The target was an FHA domain-containing protein from a Gammaproteobacteria bacterium.

Target sequence: MPKLVLVFEDVAVKEYALARQELLIGRLPEAAISLDDATVSSRHAILESEVARDHSQTFYIRDLSSRNGTYMDGRRILRKPLHHGDEFRIGWSTFRFLASDGRVLQV

Starting binder sequence: PSALHLALLSAVNQGVRFTEALVERVVGKMTLERQEDFYRRLRRMIARGEAEPYPARVRRTLRMYPRALARALARAAQ

This is the structural model for those sequences.
């Protein structure tokens, strides 16, 4: 199952399950990922997915015309696909996308 | 405020709990100087009520000799 992790000093410190097709990121308390960060717009960005013909799922991060922007590799973006290990920044929060693990984990 | 400080504030505001296990993972990727800066900032945030109190083990690490420990580790790495 794909997930988004909050990264602090290159360590995953919190996980967000991506169980839905669209997840709003912003300062609003009702956002799927609610950021308590004054530099973040109320509705800042959306994590959305598309399913291809081969049943593969591609996730995208899309900025919702935020005041301060959404960043990948230090560059402001509008909409970008997310591959495993890709990071993006909103305000002072850095997120890393972890695609569905092809490896089966035994518990 | 430094980049470290703002990122730490973001994590704390997101409800990240710096348990002993998490602190060990985080500081294990840091230089000793950065570890001291991290501990100093986390301690201040707890004192100001902006974060939950950290575990006793972390408090003991920050106790009387944090800089002496950092210097000893730095000397050992030469």
């Amino acid at each position: 199952m794909p997930k988004l992790v909050l990264v602090f000093e290159d360590v995953a410190v919190k996980e967000y399950a991506l169980a839905r097709q669209e997840l709003l990121i912003g300062r609003l308390p009702e956002a799927a990922i609610s950021l308590d960060d004054a530099t973040v717009s109320s509705r800042h960005a959306i994590l959305e997915s598309e399913v291809a013909r081969d049943h593969s799922q591609t996730f995208y991060i899309r900025d919702l015309s935020s005041r301060n922007g959404t960043y990948m590799d230090g560059r402001r973006i509008l909409r970008k696909p997310l591959h495993h290990g890709d990071e993006f920044r909103i305000g002072w929060s850095t997120f890393r996308f972890l695609a569905s693990d092809g490896r089966v984990l035994q518990v | 405020p430094s980049a470290l400080h703002l990122a730490l504030l973001s994590a704390v505001n997101q409800g990240v709990r710096f348990t002993e296990a998490l602190v060990e993972r985080v500081v294990g990727k840091m230089t000793l100087e950065r570890q001291e800066d991290f501990y100093r900032r986390l301690r201040r945030m707890i004192a100001r009520g902006e974060a939950e109190p950290y575990p006793a083990r972390v408090r003991r690490t920050l106790r009387m000799y944090p800089r002496a420990l950092a210097r000893a580790l730095a000397r050992a790495a030469q």

Every structure and binding outcome here was a prediction from modeling, and none was measured.

The first mutant carried L22->F, in the binder's second helix, where the leucine had rested against target V13. With phenylalanine swapped in, the design ended up a weaker predicted binder, and the starting design remained the incumbent. The mutant could not be placed reliably on the target, so its contacts were unknown. A rigid aromatic ring may have been too bulky for this spot.

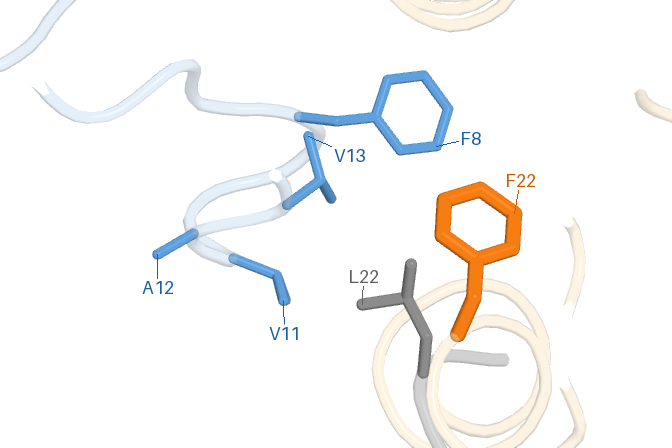
L22->F near target F8, V11, A12 and V13, with the old side chain in gray, the new one in orange and target residues in blue. Throughout, dashed lines are the polar contacts of just the one model drawn; the description keeps to bonds found in a majority of the models.

The next mutant combined L6->A in the binder's first helix with F38->S in its third. The leucine had touched target W92, and the phenylalanine target F8. In terms of predicted binding, the pair made the binder inferior to the incumbent. No trustworthy pose emerged. Both mutations removed hydrophobic surface facing an aromatic residue, a plausible cost, but their effects could not be separated.

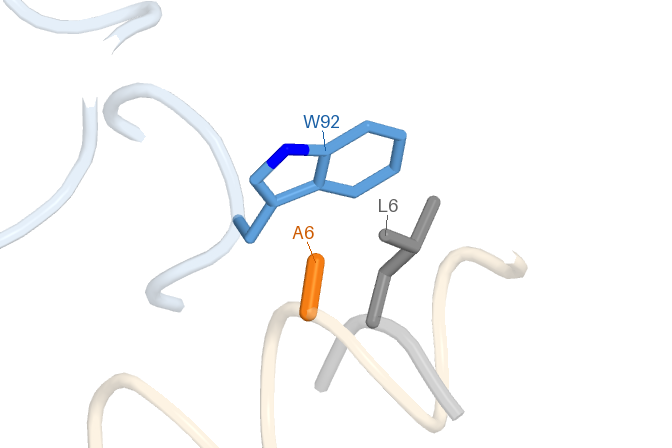
L6->A beside target W92.

L22->V put a shorter, branched side chain in place of the leucine that met target V13. Where this mutation was made, predicted affinity was essentially preserved, and the incumbent stayed. The valine only grazed V13. Apparently a close fit there was not essential, and a smaller aliphatic residue was easier to accommodate than a ring.

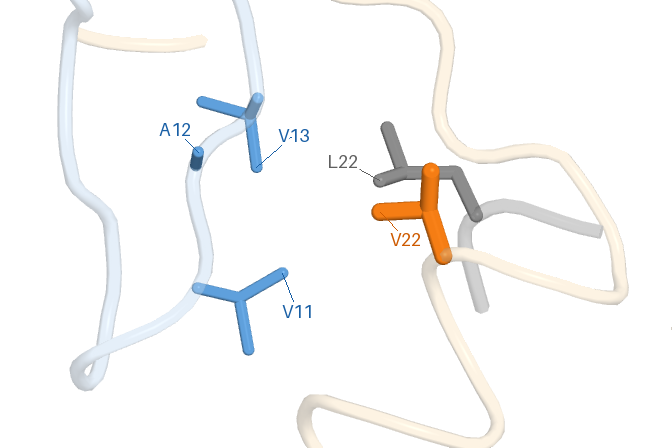
L22->V with target V11, A12 and V13.

N13->L and L22->Q were made together. Binder N13, in the first helix, had lain against target D36 and hydrogen-bonded to its backbone, while L22 had contacted target V13. The combination disfavored binding in the prediction, and the complex had no dependable pose. Leucine could not supply the asparagine's side-chain hydrogen bond, and glutamine brought a polar group to a nonpolar contact. Either or both could have been responsible.

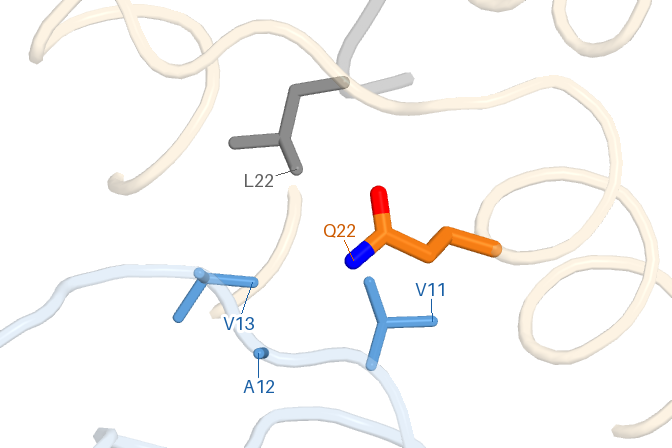
L22->Q near target V11, A12 and V13, with the mutant superimposed on the incumbent's pose.

S10->A altered a first-helix serine that had touched target W92 and hydrogen-bonded to both the W92 backbone and target S93. Swapping in alanine gave a stronger predicted binder, which became the incumbent. The alanine kept the W92 contact without either hydrogen bond. A buried hydroxyl must make up for the water it sheds, and these bonds may not have repaid that cost. Alanine also favors a helix more than serine does.

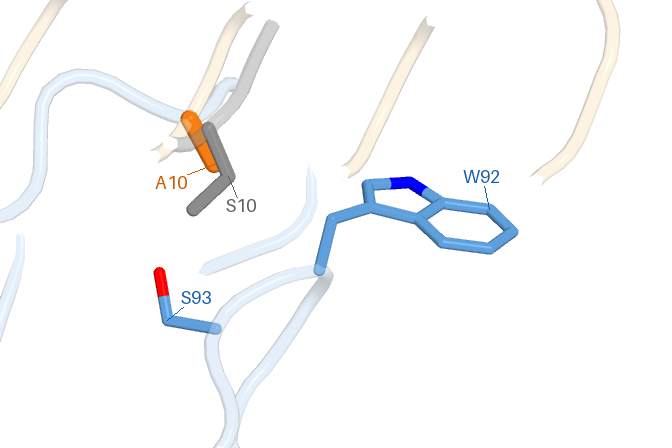
S10->A next to target W92 and S93.

Q14->E changed a residue at the end of the binder's first helix. The glutamine had nestled against target L6 and L35 and hydrogen-bonded to target Y16 and the S34 backbone, while its own backbone bonded to target K14. As modeled, the mutation made the binder far inferior to the incumbent, and no reliable pose was found. Glutamate has nearly the same shape, so the likely trouble was chemical: it lacked the amide's hydrogen-bond donor and brought a negative charge to a partly nonpolar site near target D36.

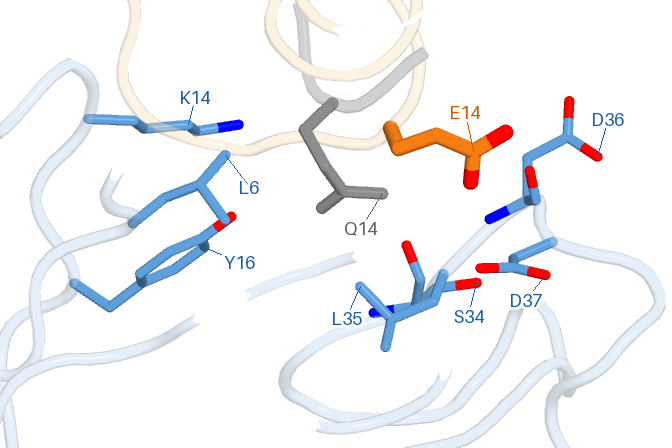
Q14->E among target L6, K14, Y16, S34, L35 and D36, with the mutant overlaid on the incumbent's pose.

One mutant paired L9->H in the binder's first helix with P66->Y in its fourth. Neither original residue had touched the target consistently. With both mutations made, predicted affinity climbed, and this mutant took over as the incumbent. The new residues also had no lasting contact, but others shifted: binder A3 reached target W92, and binder Y65 reached target F8, while binder L4 and F38 lost touch with F8. Removing a proline might have relaxed the fourth helix, though neither mutation could be credited alone.

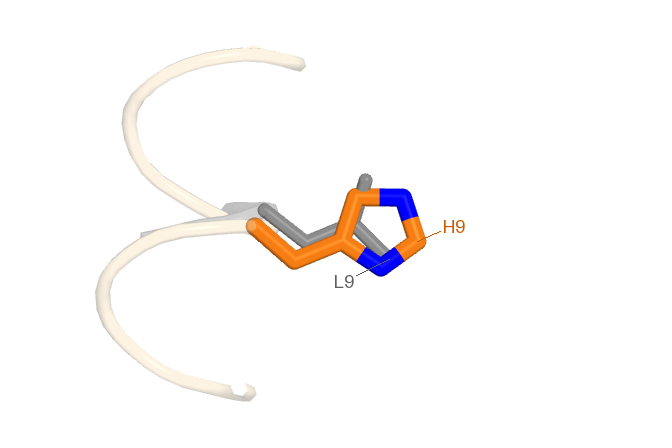
L9->H, with no target residue near enough to be drawn.

A3->L enlarged the alanine near the start of the binder's first helix that now touched target W92. This mutation disfavored predicted binding. The leucine lay against target E9 instead, binder A10 lost W92, and binder L8 and Y65 lost target F8. The larger side chain seemed to have shifted the binder away from both aromatic residues.

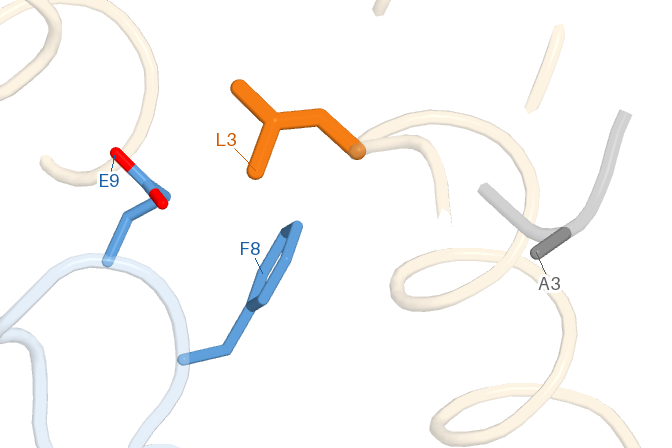
A3->L near target F8 and E9, with the incumbent superimposed on the mutant's pose.

A10->E replaced the binder's other alanine facing target W92. With glutamate swapped in, the design came out a weaker binder in the model. The new side chain contacted target L35 and D36 and hydrogen-bonded to the D36 backbone, while binder N13 lost its own bond to that backbone. The mutant had apparently traded one hydrogen bond for another, giving up a W92 contact and placing like charges close together.

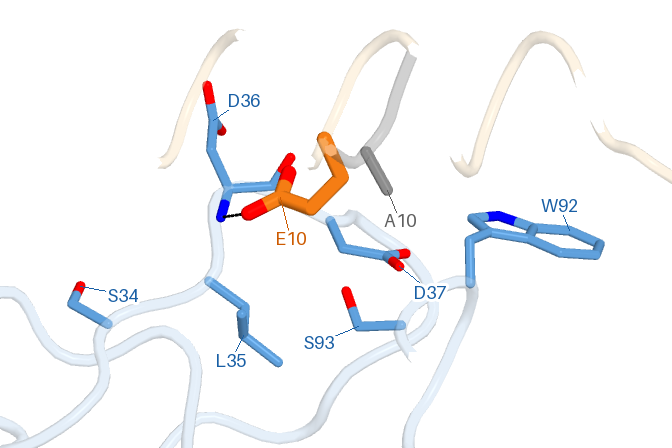
A10->E with target S34, L35, D36, W92 and S93.

Q14->Y substituted an aromatic ring for the glutamine that touched target L6 and L35 and hydrogen-bonded with K14, Y16 and S34. For binding the target, this was predicted to leave the binder far inferior to the incumbent. The model settled on no credible pose. Tyrosine was probably too large and rigid to stand in for a slender, neutral amide.

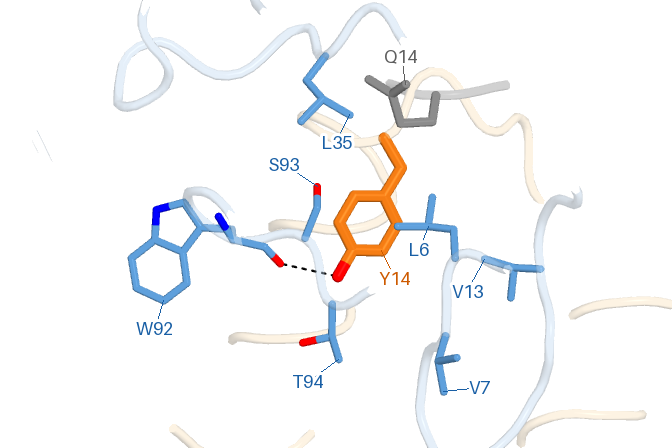
Q14->Y near target L6, V13, L35, W92 and S93.

R34->Y, in the binder's third helix, replaced an arginine that had formed a salt bridge with target E9. Where tyrosine was introduced, predicted affinity slipped. It still lay against E9 and hydrogen-bonded to it, and binder L4 regained target F8. A neutral hydrogen bond was presumably a poor substitute for pairing opposite charges.

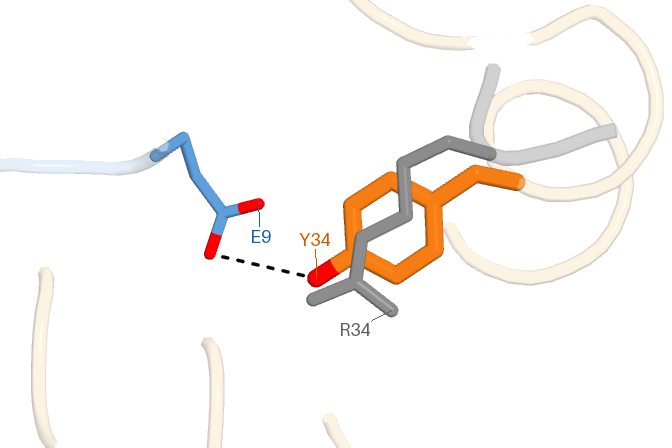
R34->Y beside target E9.

A7->V added two methyl groups to a first-helix alanine that sat against target F8. This mutation at the interface strongly disfavored binding in the prediction, and the mutant could not be positioned with any certainty. The helix probably approached F8 too closely to admit a branched side chain, and valine is also a poorer helix former.

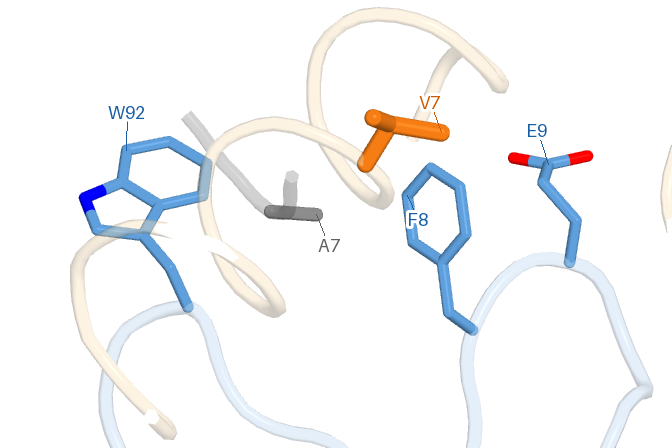
A7->V near target F8, E9 and W92, with the mutant overlaid on the incumbent's pose.

H5->F changed a first-helix histidine that had no persistent contact with the target. Once phenylalanine was swapped in, the design was a much stronger predicted binder and became the incumbent, retaining S10->A, L9->H and P66->Y. The phenylalanine did not engage the target either, so contacts did not explain the gain. Better packing within the binder was one possibility.

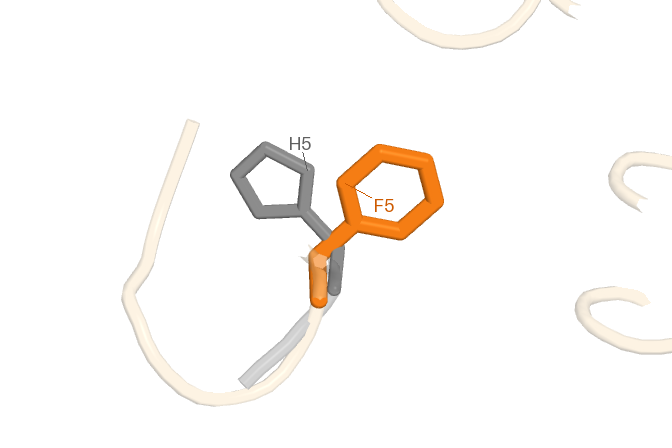
H5->F, with no target residue within drawing range.

L8->I exchanged a first-helix leucine touching target F8 for its isomer. In terms of modeled binding, it made the binder far inferior to the incumbent. The isoleucine still touched F8, so the contacts alone offered no explanation. Branching next to the backbone may have strained the helix or changed its fit against the ring.

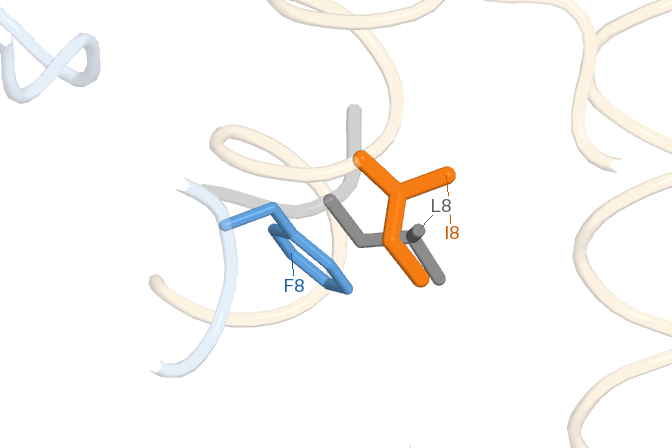
L8->I against target F8.

Q14->E was then made in the current incumbent. Here the glutamine touched target L6 and L35 and kept its backbone bond to K14, but no longer bonded to Y16 or S34. With this mutation, predicted affinity dropped. The glutamate retained those contacts and added a hydrogen bond to the target D36 backbone. That the extra bond did not rescue it suggested again that the site was ill suited to a negative charge.

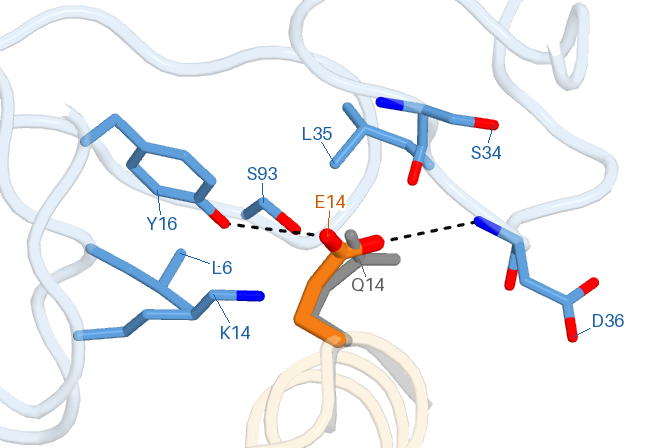
Q14->E with target L6, K14, Y16, S34, L35 and D36.

Y65->F removed the hydroxyl from the binder's fourth-helix tyrosine, which leaned on target F8. The mutation had a roughly neutral influence on predicted binding and was not carried forward. Phenylalanine made the same contact, implying that the hydroxyl contributed little.

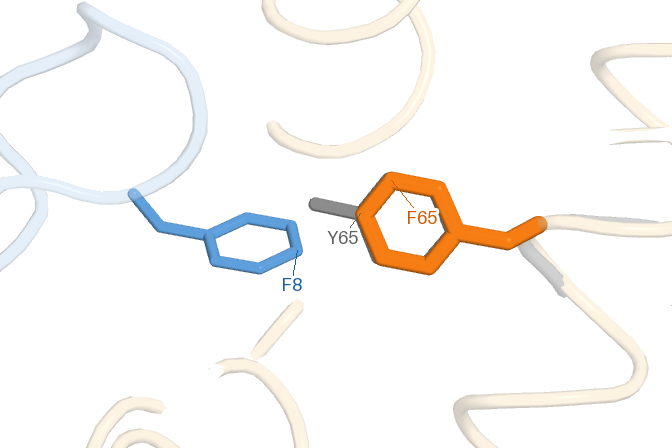
Y65->F beside target F8.

F18->E lay in the loop after the binder's first helix, where the phenylalanine had met target F8. Swapping in glutamate produced a much weaker predicted binder, without a convincing pose. Replacing an aromatic ring with a charge probably disrupted the hydrophobic cluster around F8.

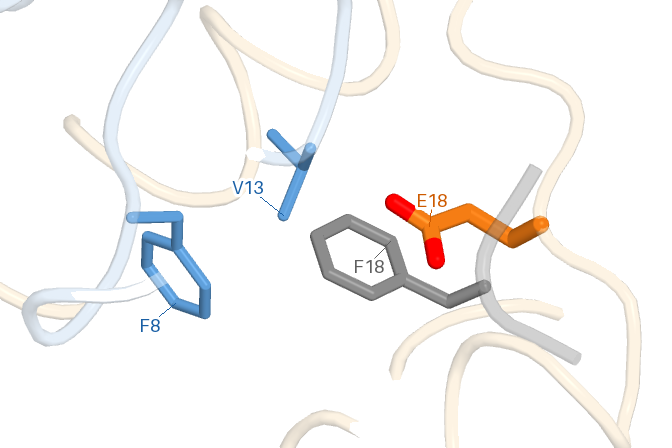
F18->E near target F8 and V13.

R17->T changed an arginine in the same binder loop that had no regular target contact. It left the binder on par with the incumbent in predicted binding, and the incumbent was kept. Threonine likewise stayed clear of the target, suggesting that this side chain mattered little to the interface.

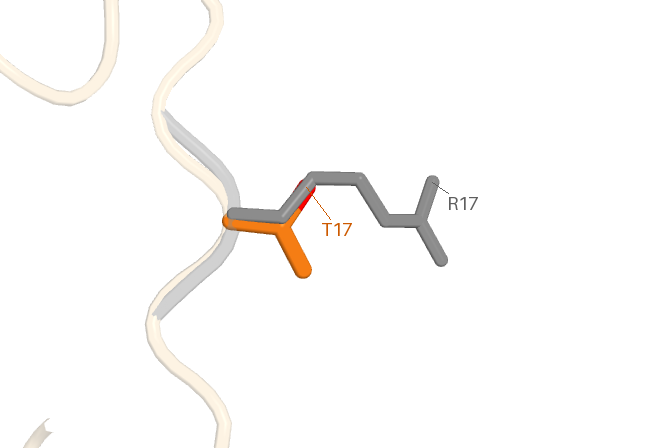
R17->T, with no target residue close enough to appear.

The best design overall therefore carried H5->F, L9->H, S10->A and P66->Y. It was predicted to bind far better than the starting design, with a confidently modeled interface.

Final binder sequence: PSALFLALHAAVNQGVRFTEALVERVVGKMTLERQEDFYRRLRRMIARGEAEPYPARVRRTLRMYYRALARALARAAQ

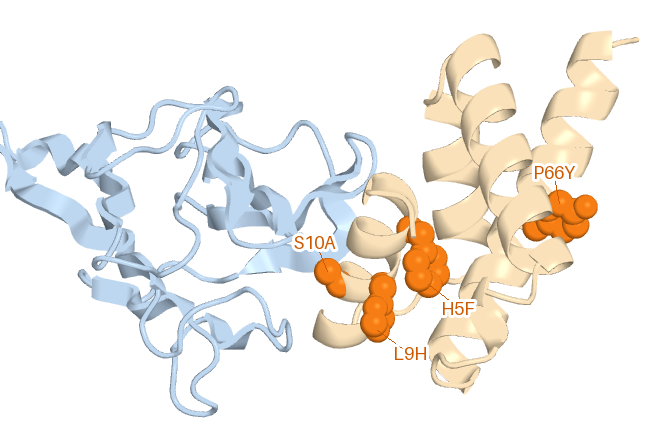
The final complex, with the target in pale blue, the binder in pale orange and the side chains that differ from the start as orange spheres.

Taken together, the predictions favored a close, largely nonpolar fit around target F8 and W92. Binder A7, L8, F18, F38 and Y65 gathered around F8, and A3, L6 and A10 met W92. Alanine was preferred at binder positions 3, 7 and 10, leucine at 8 and phenylalanine at 18, while either aromatic residue tried served at 65. Binder V16, L22 and V26 covered target V13 and V11, with leucine or valine acceptable at 22.

Among polar contacts, the predictions favored a neutral glutamine at binder position 14, beside target L6 and L35, and arginine at 34, opposite target E9. Binder N13 kept its bond to the target D36 backbone, although it was never varied alone. Away from the contact surface, phenylalanine at 5 was favored, as was the pairing of H9 with Y66. The changes to avoid were added bulk at binder positions 3, 7, 14 and 22, branching near the backbone at 7 and 8, glutamate at 10, 14 or 18, and loss of the positive charge at 34.